The nanobody covered a largely helical surface on the DM2 domain-containing protein of Vitrella brassicaformis. Aromatic and other nonpolar side chains lay there among lysines and arginines, with loops at the edges. The structures and binding effects described here were all computed, and none was measured in a laboratory.

Target sequence: MAAAAAAKKVGGLHKAMQLSPALASFMGRKQASRIDVNKAIWAHIKQNNLQKEKELRTILPDAQLKPLLSDREELNMFELPRELNKHFTKLPEADK

Starting nanobody: QVQLQESGGGLVQAGGSLRLSCAASGRTSSLYAVGWFRQAPGKEREFVAAVNLIIDSTYYADSVKGRFTISRDNAKNTVFLQMNSLKPEDTAVYYCAGVTITDDDNVPAGRIYWGKGTQVTVSS

Predicted structure:
């Protein structure tokens, strides 16, 4: 119910996108929405304790995340969407 | 595509409180995170506080922990910074910043949107 109202406002964040080979390997599938990818990335960050001690907005990518994040040793959480955007391509638009 | 407008700045005595507001308009549902930064004359802009909208977590600079609280009202697309126990060193222009996730070609993912800033002055 609440998701339906949100979908009327922003369908694009829930739209399936083609994933780069690296992101597809991380996600375990070839397509996903931007919001699903961001949730999965943050779940991985939390599960593996990839935030800098006493500076939790700083991410310390592990071997699984580095291919997605330009092999950075460290990045600010505000930089994450720009880095991840490199891994999305629009799917061919189908007439519906 | 996202516009941010700060308000609530002003002059306050040391030990006092102010509440800043950041009203967001436009494609606000594309926001990934909203934060507050500040800049005193002659200094670099520094991080103050942020909220991650994906996981509902909050973050604070060490200099403001325990004194400042970031919160939001989703119904009004507004983020607040409650600033308590203010000190003269908190004097600065405070900026709201928003970062987006979007698949709209006209609103790139990771675009940072800045407000115009609001002056906070804490006198002794």

Numbering is sequential along each chain and follows no antibody scheme. Every change was made in the nanobody, whose three binding loops are CDR1, CDR2 and CDR3. Each variant was built on and compared with the current lead, initially the starting design.

## Variant 1: Ala33Leu and Thr100Gly

Ala33 in CDR1 lay against target Phe78, while Thr100 in CDR3 only grazed target Pro81. Predicted binding was essentially unchanged, so the starting design was kept. Leu33 reached target Met77 as well as Phe78, and Gly100 remained marginal. The extra nonpolar contact brought no net benefit in this pairing.

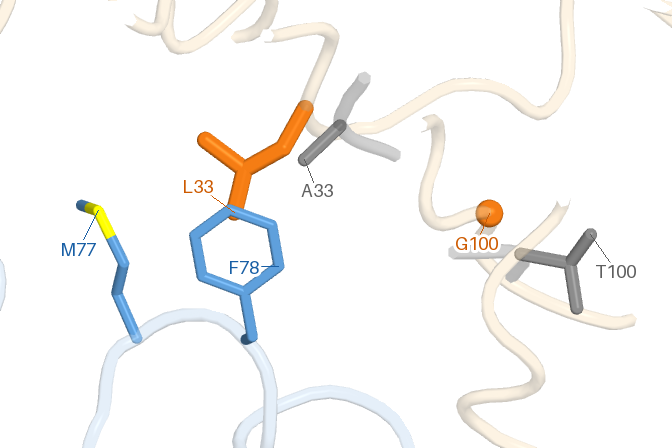
Ala33Leu and Thr100Gly near target Met77 and Phe78, with old side chains gray, new ones orange and target residues blue. The close-ups each come from a single predicted structure, whose polar contacts are dashed; only those that persist from model to model count as bonds in the text.

## Variant 2: Ser29Phe and Thr102Glu

Ser29 in CDR1 touched target Val10, and the backbone of Thr102 in CDR3 hydrogen-bonded to target Arg34. The pair was predicted to boost binding and became the current lead. The nanobody shifted: Phe29 skimmed target Leu13, Glu102 met Gly12, and binder Asp103 formed a salt bridge with Arg34. This variant alone could not assign the credit.

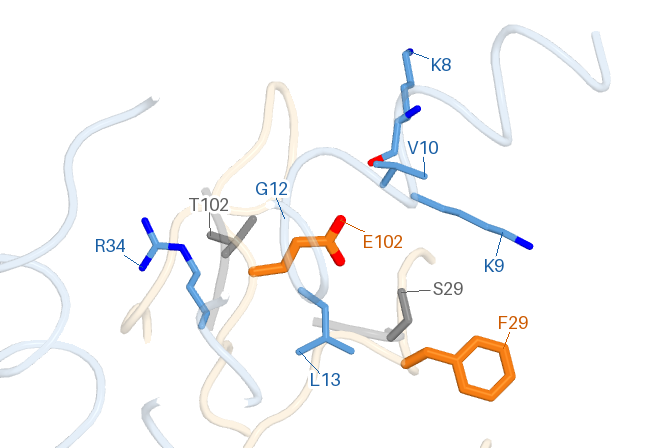
Ser29Phe and Thr102Glu near target Val10, Gly12, Leu13 and Arg34.

## Variant 3: Ile101Gln

Ile101 in CDR3 rested on target Leu13 and Asn38. With glutamine there, predicted affinity fell, and the change was dropped. Gln101 kept only Leu13, and the salt bridge from Asp103 to target Arg34 disappeared. A flexible, polar side chain probably filled this site less well than branched, nonpolar isoleucine.

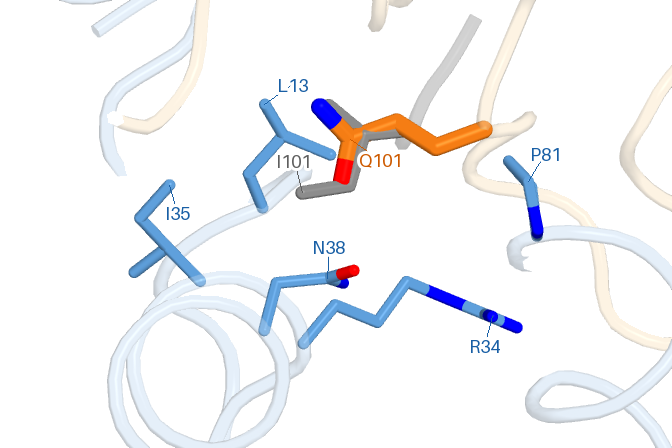
Ile101Gln beside target Leu13, Arg34 and Asn38.

## Variant 4: Ala50Leu and Val99Leu

Ala50 in CDR2 and Val99 in CDR3 both touched target Phe78, with Val99 also reaching Pro81. Predicted binding was much weaker, and neither change was kept. Both leucines contacted Phe78 and Leu50 added Met77, but position 99 lost Pro81 and binder Ala33 lost Phe78. Two larger side chains may have crowded the aromatic ring.

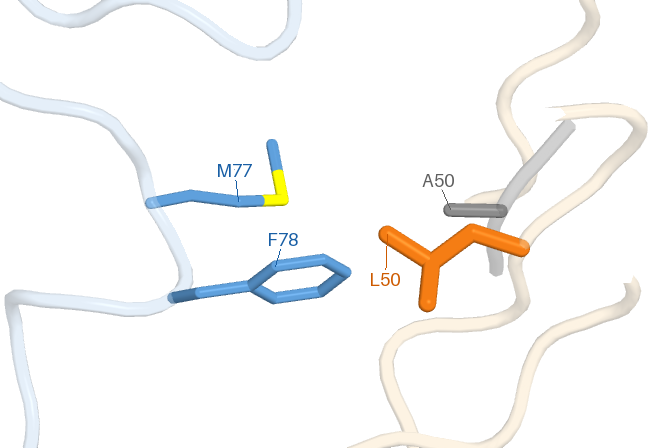
Ala50Leu beside target Met77 and Phe78.

## Variant 5: Ile55His and Glu102Leu

Ile55 in CDR2 leaned on target Trp42, and Glu102 on target Gly12. The calculation disfavored the pair, leaving the current lead in place. His55 retained Trp42, Leu102 added target Arg34, and binder Ser57 gained a hydrogen bond to target Lys46. These contacts did not explain the decline.

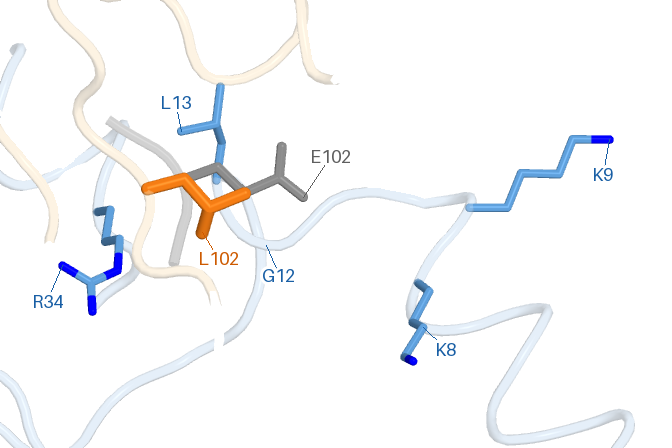
Glu102Leu near target Gly12 and Arg34.

## Variant 6: Tyr59Lys and Val99Leu

Tyr59 in CDR2 spanned target Leu56, Arg57 and Met77, while Val99 touched Phe78 and Pro81. The changes were predicted to weaken binding severely and were discarded. No reliable arrangement of the complex emerged. Lysine near the target's arginine could have been repelled, but Val99Leu had now appeared in two large losses.

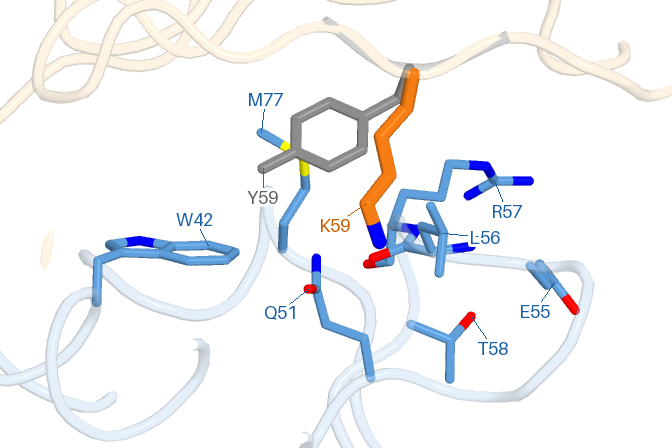
Tyr59Lys, laid onto the earlier design's pose, near target Leu56, Arg57 and Met77.

## Variant 7: Tyr32Phe and Ile101Thr

Tyr32 in CDR1 hydrogen-bonded to target Trp42 and the Met77 backbone, and also lay against Pro81. Ile101 touched target Leu13 and Asn38. Predicted binding was weaker, so both original residues stayed. Lacking a hydroxyl, Phe32 lost both hydrogen bonds, while Thr101 gave up Asn38 and gained a backbone hydrogen bond to target Arg34. Either loss could have mattered.

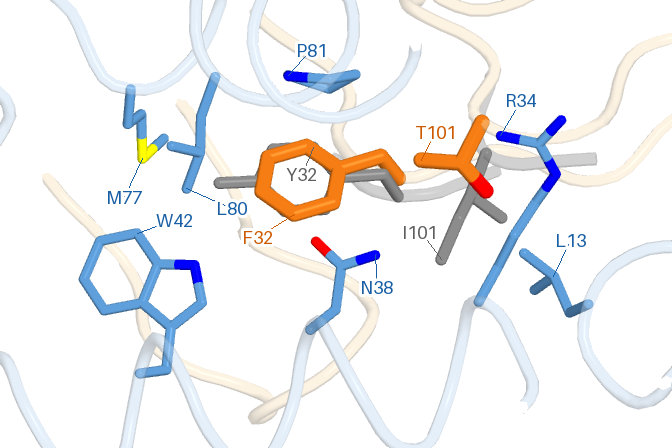
Tyr32Phe and Ile101Thr near target Leu13, Asn38, Trp42 and Met77.

## Variant 8: Arg27Glu and Val99Trp

Arg27 in CDR1 brushed target Lys8 and Lys9, and Val99 sat against Phe78 and Pro81. Predicted affinity fell sharply, and the pair was set aside. Glu27 found no lasting partner. The nanobody moved, placing Trp99 on target Ala6 and separating binder Tyr32 from Met77. Tryptophan was probably too large for valine's space.

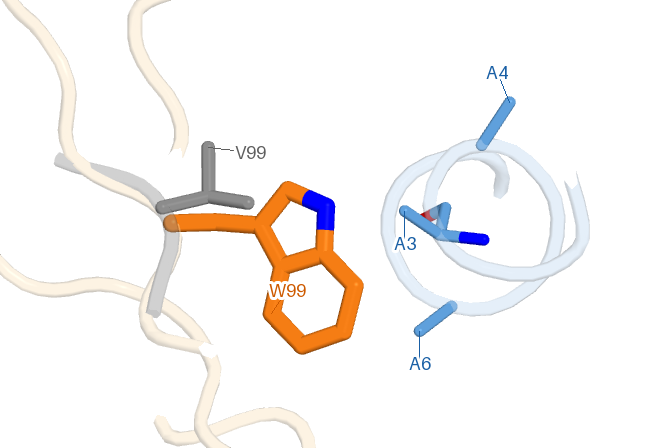
Val99Trp, with the old binder laid onto the new pose, near target Ala3, Ala4 and Ala6.

## Variant 9: Val99Gly and Asp104Gly

These CDR3 changes removed the valine touching target Phe78 and Pro81 and an aspartate that grazed target Lys8. The calculation strongly disfavored them, and neither went forward. Gly99 scarcely reached Phe78, though the Gly104 backbone hydrogen-bonded to target Lys90. Two glycines may have loosened the loop while leaving Phe78 less snugly held.

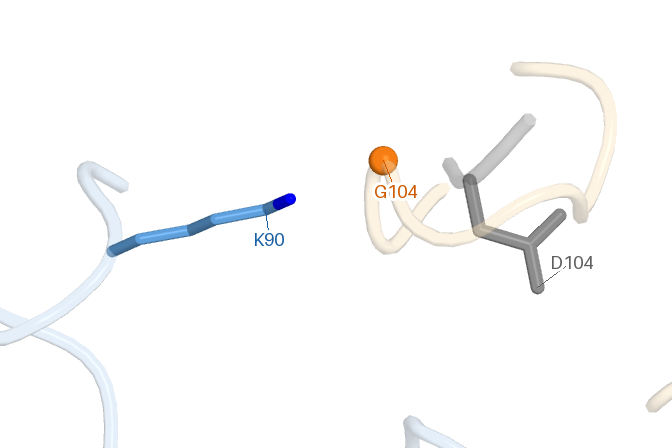
Asp104Gly, with the old binder laid onto the new pose, beside target Lys90.

## Variant 10: Gly35Tyr and Ala97Gly

Gly35 in CDR1 and Ala97 in CDR3 each made only glancing contact with target Phe78. The pair was predicted to diminish binding greatly and was abandoned. Tyr35 pressed on Phe78, but binder Val99 lost that contact and Gly97 made no consistent one. The new ring may have taken space that Phe78 needed.

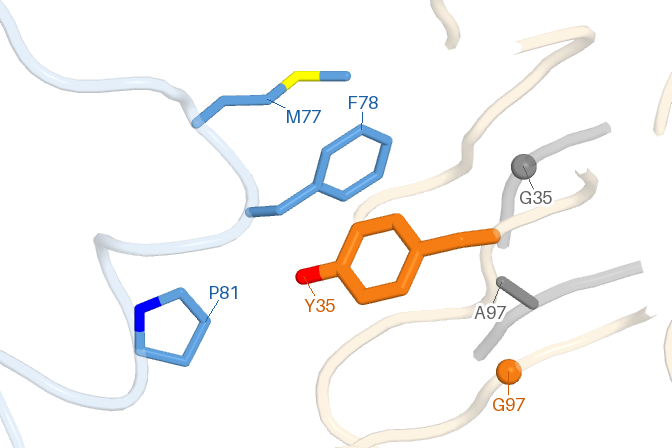
Gly35Tyr and Ala97Gly near target Met77, Phe78 and Pro81.

## Variant 11: Phe29Tyr and Ser57Leu

Phe29 skimmed target Leu13, and Ser57 in CDR2 lightly touched target Lys46. Predicted binding was far weaker, so the current lead stood. Tyr29 met target Lys9 and Leu57 met Trp42, but Tyr32 lost its hydrogen bond to target Met77 and framework Phe37 left target Phe78. The new contacts apparently came at the expense of more central ones.

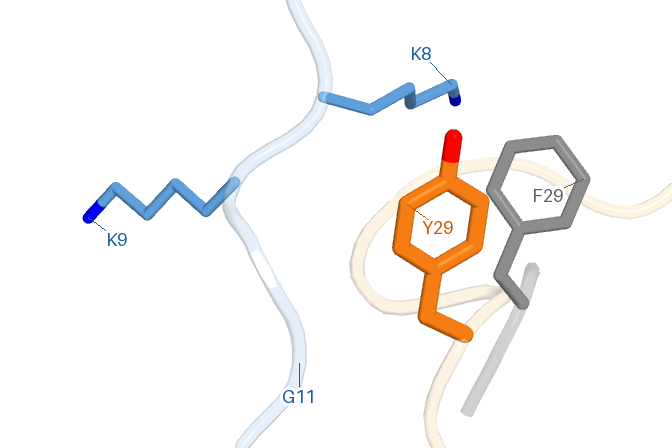
Phe29Tyr near target Lys8, Lys9 and Gly11.

## Variant 12: Arg27Tyr

Arg27 lay at the edge of the interface, just reaching target Lys8 and Lys9. Predicted affinity held about level, and the change was not adopted. Tyr27 only brushed Lys9, suggesting that this position contributed little with either side chain.

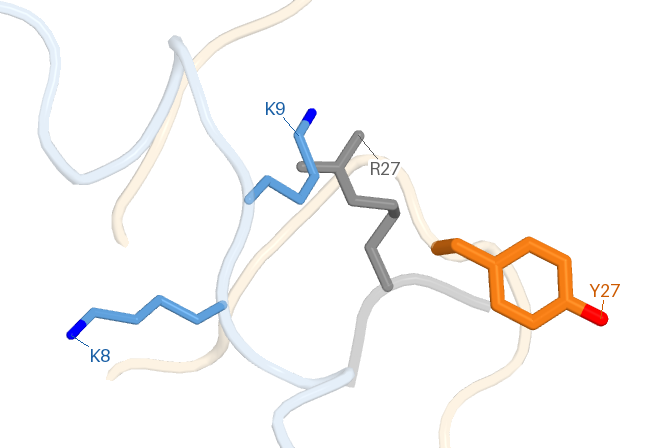
Arg27Tyr beside target Lys8 and Lys9.

## Variant 13: Gly35Lys and Ile101Phe

Gly35 lay just within reach of target Phe78, and Ile101 contacted Leu13 and Asn38. This combination was heavily disfavored by the calculation and was dropped. The complex could not be modelled with confidence. Burying a charge beside Phe78 would be costly, and phenylalanine may have been too bulky at 101, but the effects could not be separated.

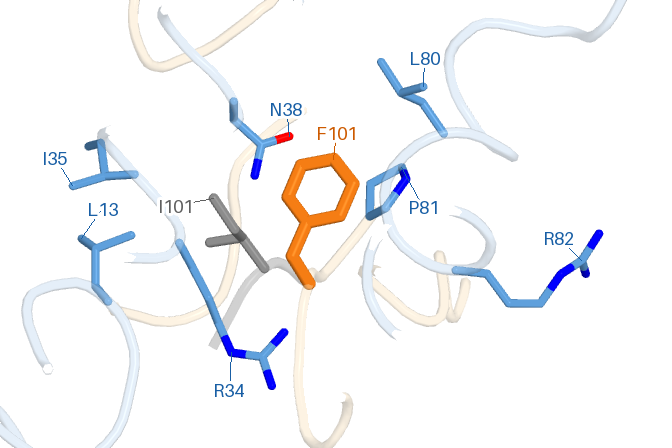
Ile101Phe, laid onto the earlier design's pose, near target Leu13, Ile35 and Asn38.

## Variant 14: Ile55Ser and Tyr59Gln

In CDR2, Ile55 touched target Trp42, while Tyr59 covered Leu56, Arg57 and Met77. Predicted affinity fell steeply, and neither change was retained. Ser55 still reached Trp42, but Gln59 lost Met77. Smaller, more polar side chains probably buried less of the target's nonpolar surface.

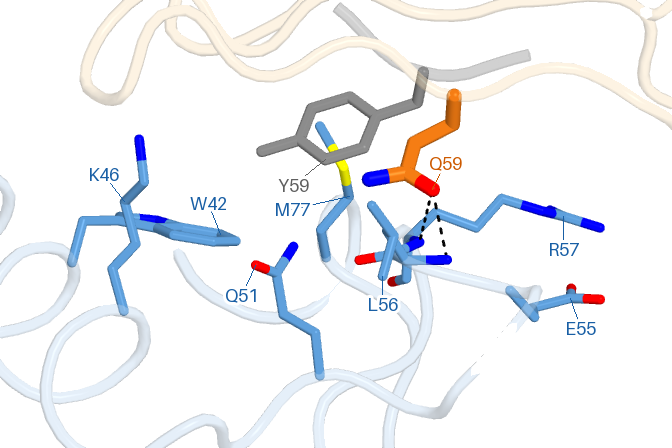
Ile55Ser and Tyr59Gln's CDR2 neighbourhood at position 59, showing Tyr59Gln near target Leu56, Arg57 and Met77.

## Variant 15: Glu102Thr

This change replaced the glutamate on target Gly12 with the starting threonine. It was predicted to strengthen binding and gave the new current lead. Thr102 and binder Ser30 both settled against target Leu13, so a compact side chain seemed to suit this edge. Only Ser29Phe now differed from the start, which identified it as the helpful change in variant 2, although its sparse contacts did not explain why.

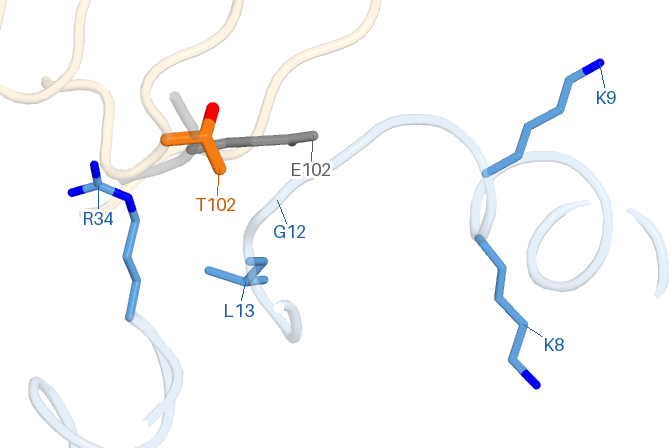
Glu102Thr beside target Gly12 and Leu13.

## Variant 16: Asn52Ile and Asn106Asp

Asn52 in CDR2 grazed target Trp42, and Asn106 in CDR3 had no regular partner. Predicted affinity rose, and both changes entered the current lead. Ile52 fitted against target Trp42, Met77 and Phe78, while Asp106 remained unengaged. Binder Ser57 and Tyr59 gained hydrogen bonds to target Lys46 and Gln51, respectively. Filling a nonpolar patch was the likelier cause, though added negative charge might also have suited this basic target.

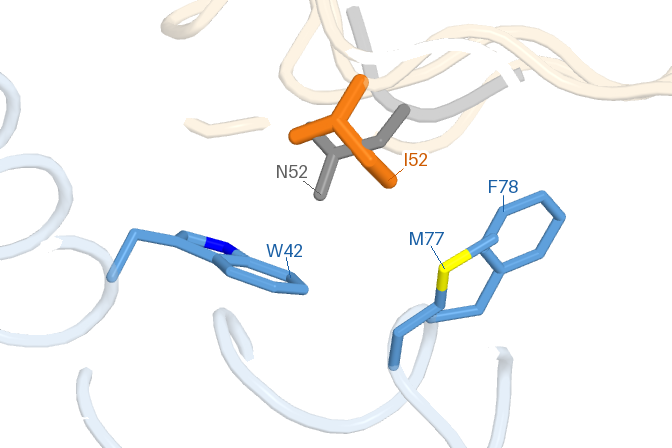
Asn52Ile beside target Trp42, Met77 and Phe78.

## Variant 17: Tyr32Arg and Ile101Pro

Tyr32 hydrogen-bonded to target Trp42 and the Met77 backbone, and Ile101 now touched Leu13, Arg34, Ile35 and Asn38. Predicted binding was drastically weaker, and the variant was discarded. No dependable pose was found. Arginine probably could not reproduce the ring and its hydroxyl, and proline may have distorted CDR3.

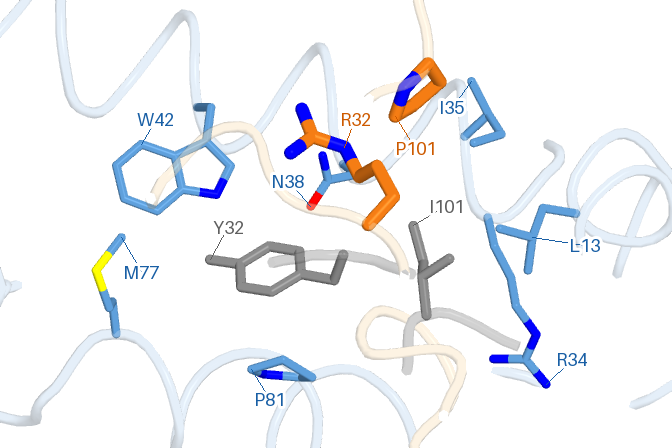
Tyr32Arg and Ile101Pro, with target Leu13, Asn38, Trp42 and Met77.

## What the target wants from a binder

The best design was variant 16, carrying Ser29Phe, Asn52Ile and Asn106Asp. Its interface was modelled with confidence, and its predicted binding was much stronger than at the start.

Final nanobody: QVQLQESGGGLVQAGGSLRLSCAASGRTFSLYAVGWFRQAPGKEREFVAAVILIIDSTYYADSVKGRFTISRDNAKNTVFLQMNSLKPEDTAVYYCAGVTITDDDDVPAGRIYWGKGTQVTVSS

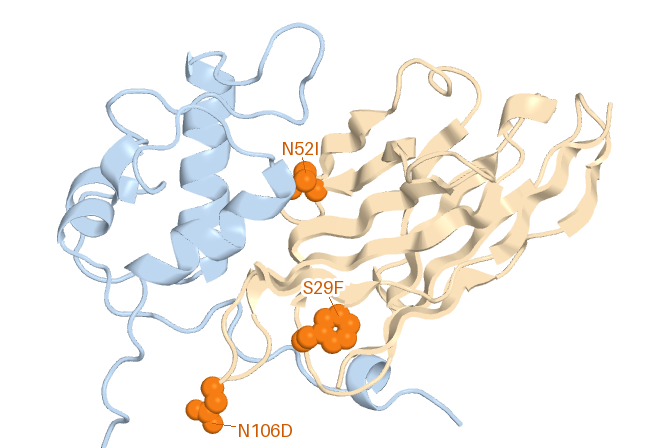
The final complex, target pale blue and binder pale orange, with side chains that differ from the start as orange spheres.

The predictions favored a close nonpolar fit around target Phe78, supplied by binder Ala33, Phe37, Ala50, Ile52 and Val99. Ile52 also reached target Trp42 and Met77, where Tyr32 provided hydrogen bonds. Nearby, the favored design had nonpolar Ile55 on target Trp42, small polar Ser57 at Lys46, and aromatic Tyr59 across Leu56 and Met77. Around target Leu13, the calculation preferred isoleucine at binder position 101 and threonine at 102. Phenylalanine at 29 was also favored, despite little direct contact.

The predictions argued against adding bulk at binder positions 35 and 50, resizing Val99, making Ile101 polar, or replacing Tyr32 or Tyr59. Most of these changes came in pairs, so their individual costs remained uncertain. New contacts were generally disfavored when they displaced the existing fit around target Met77 and Phe78.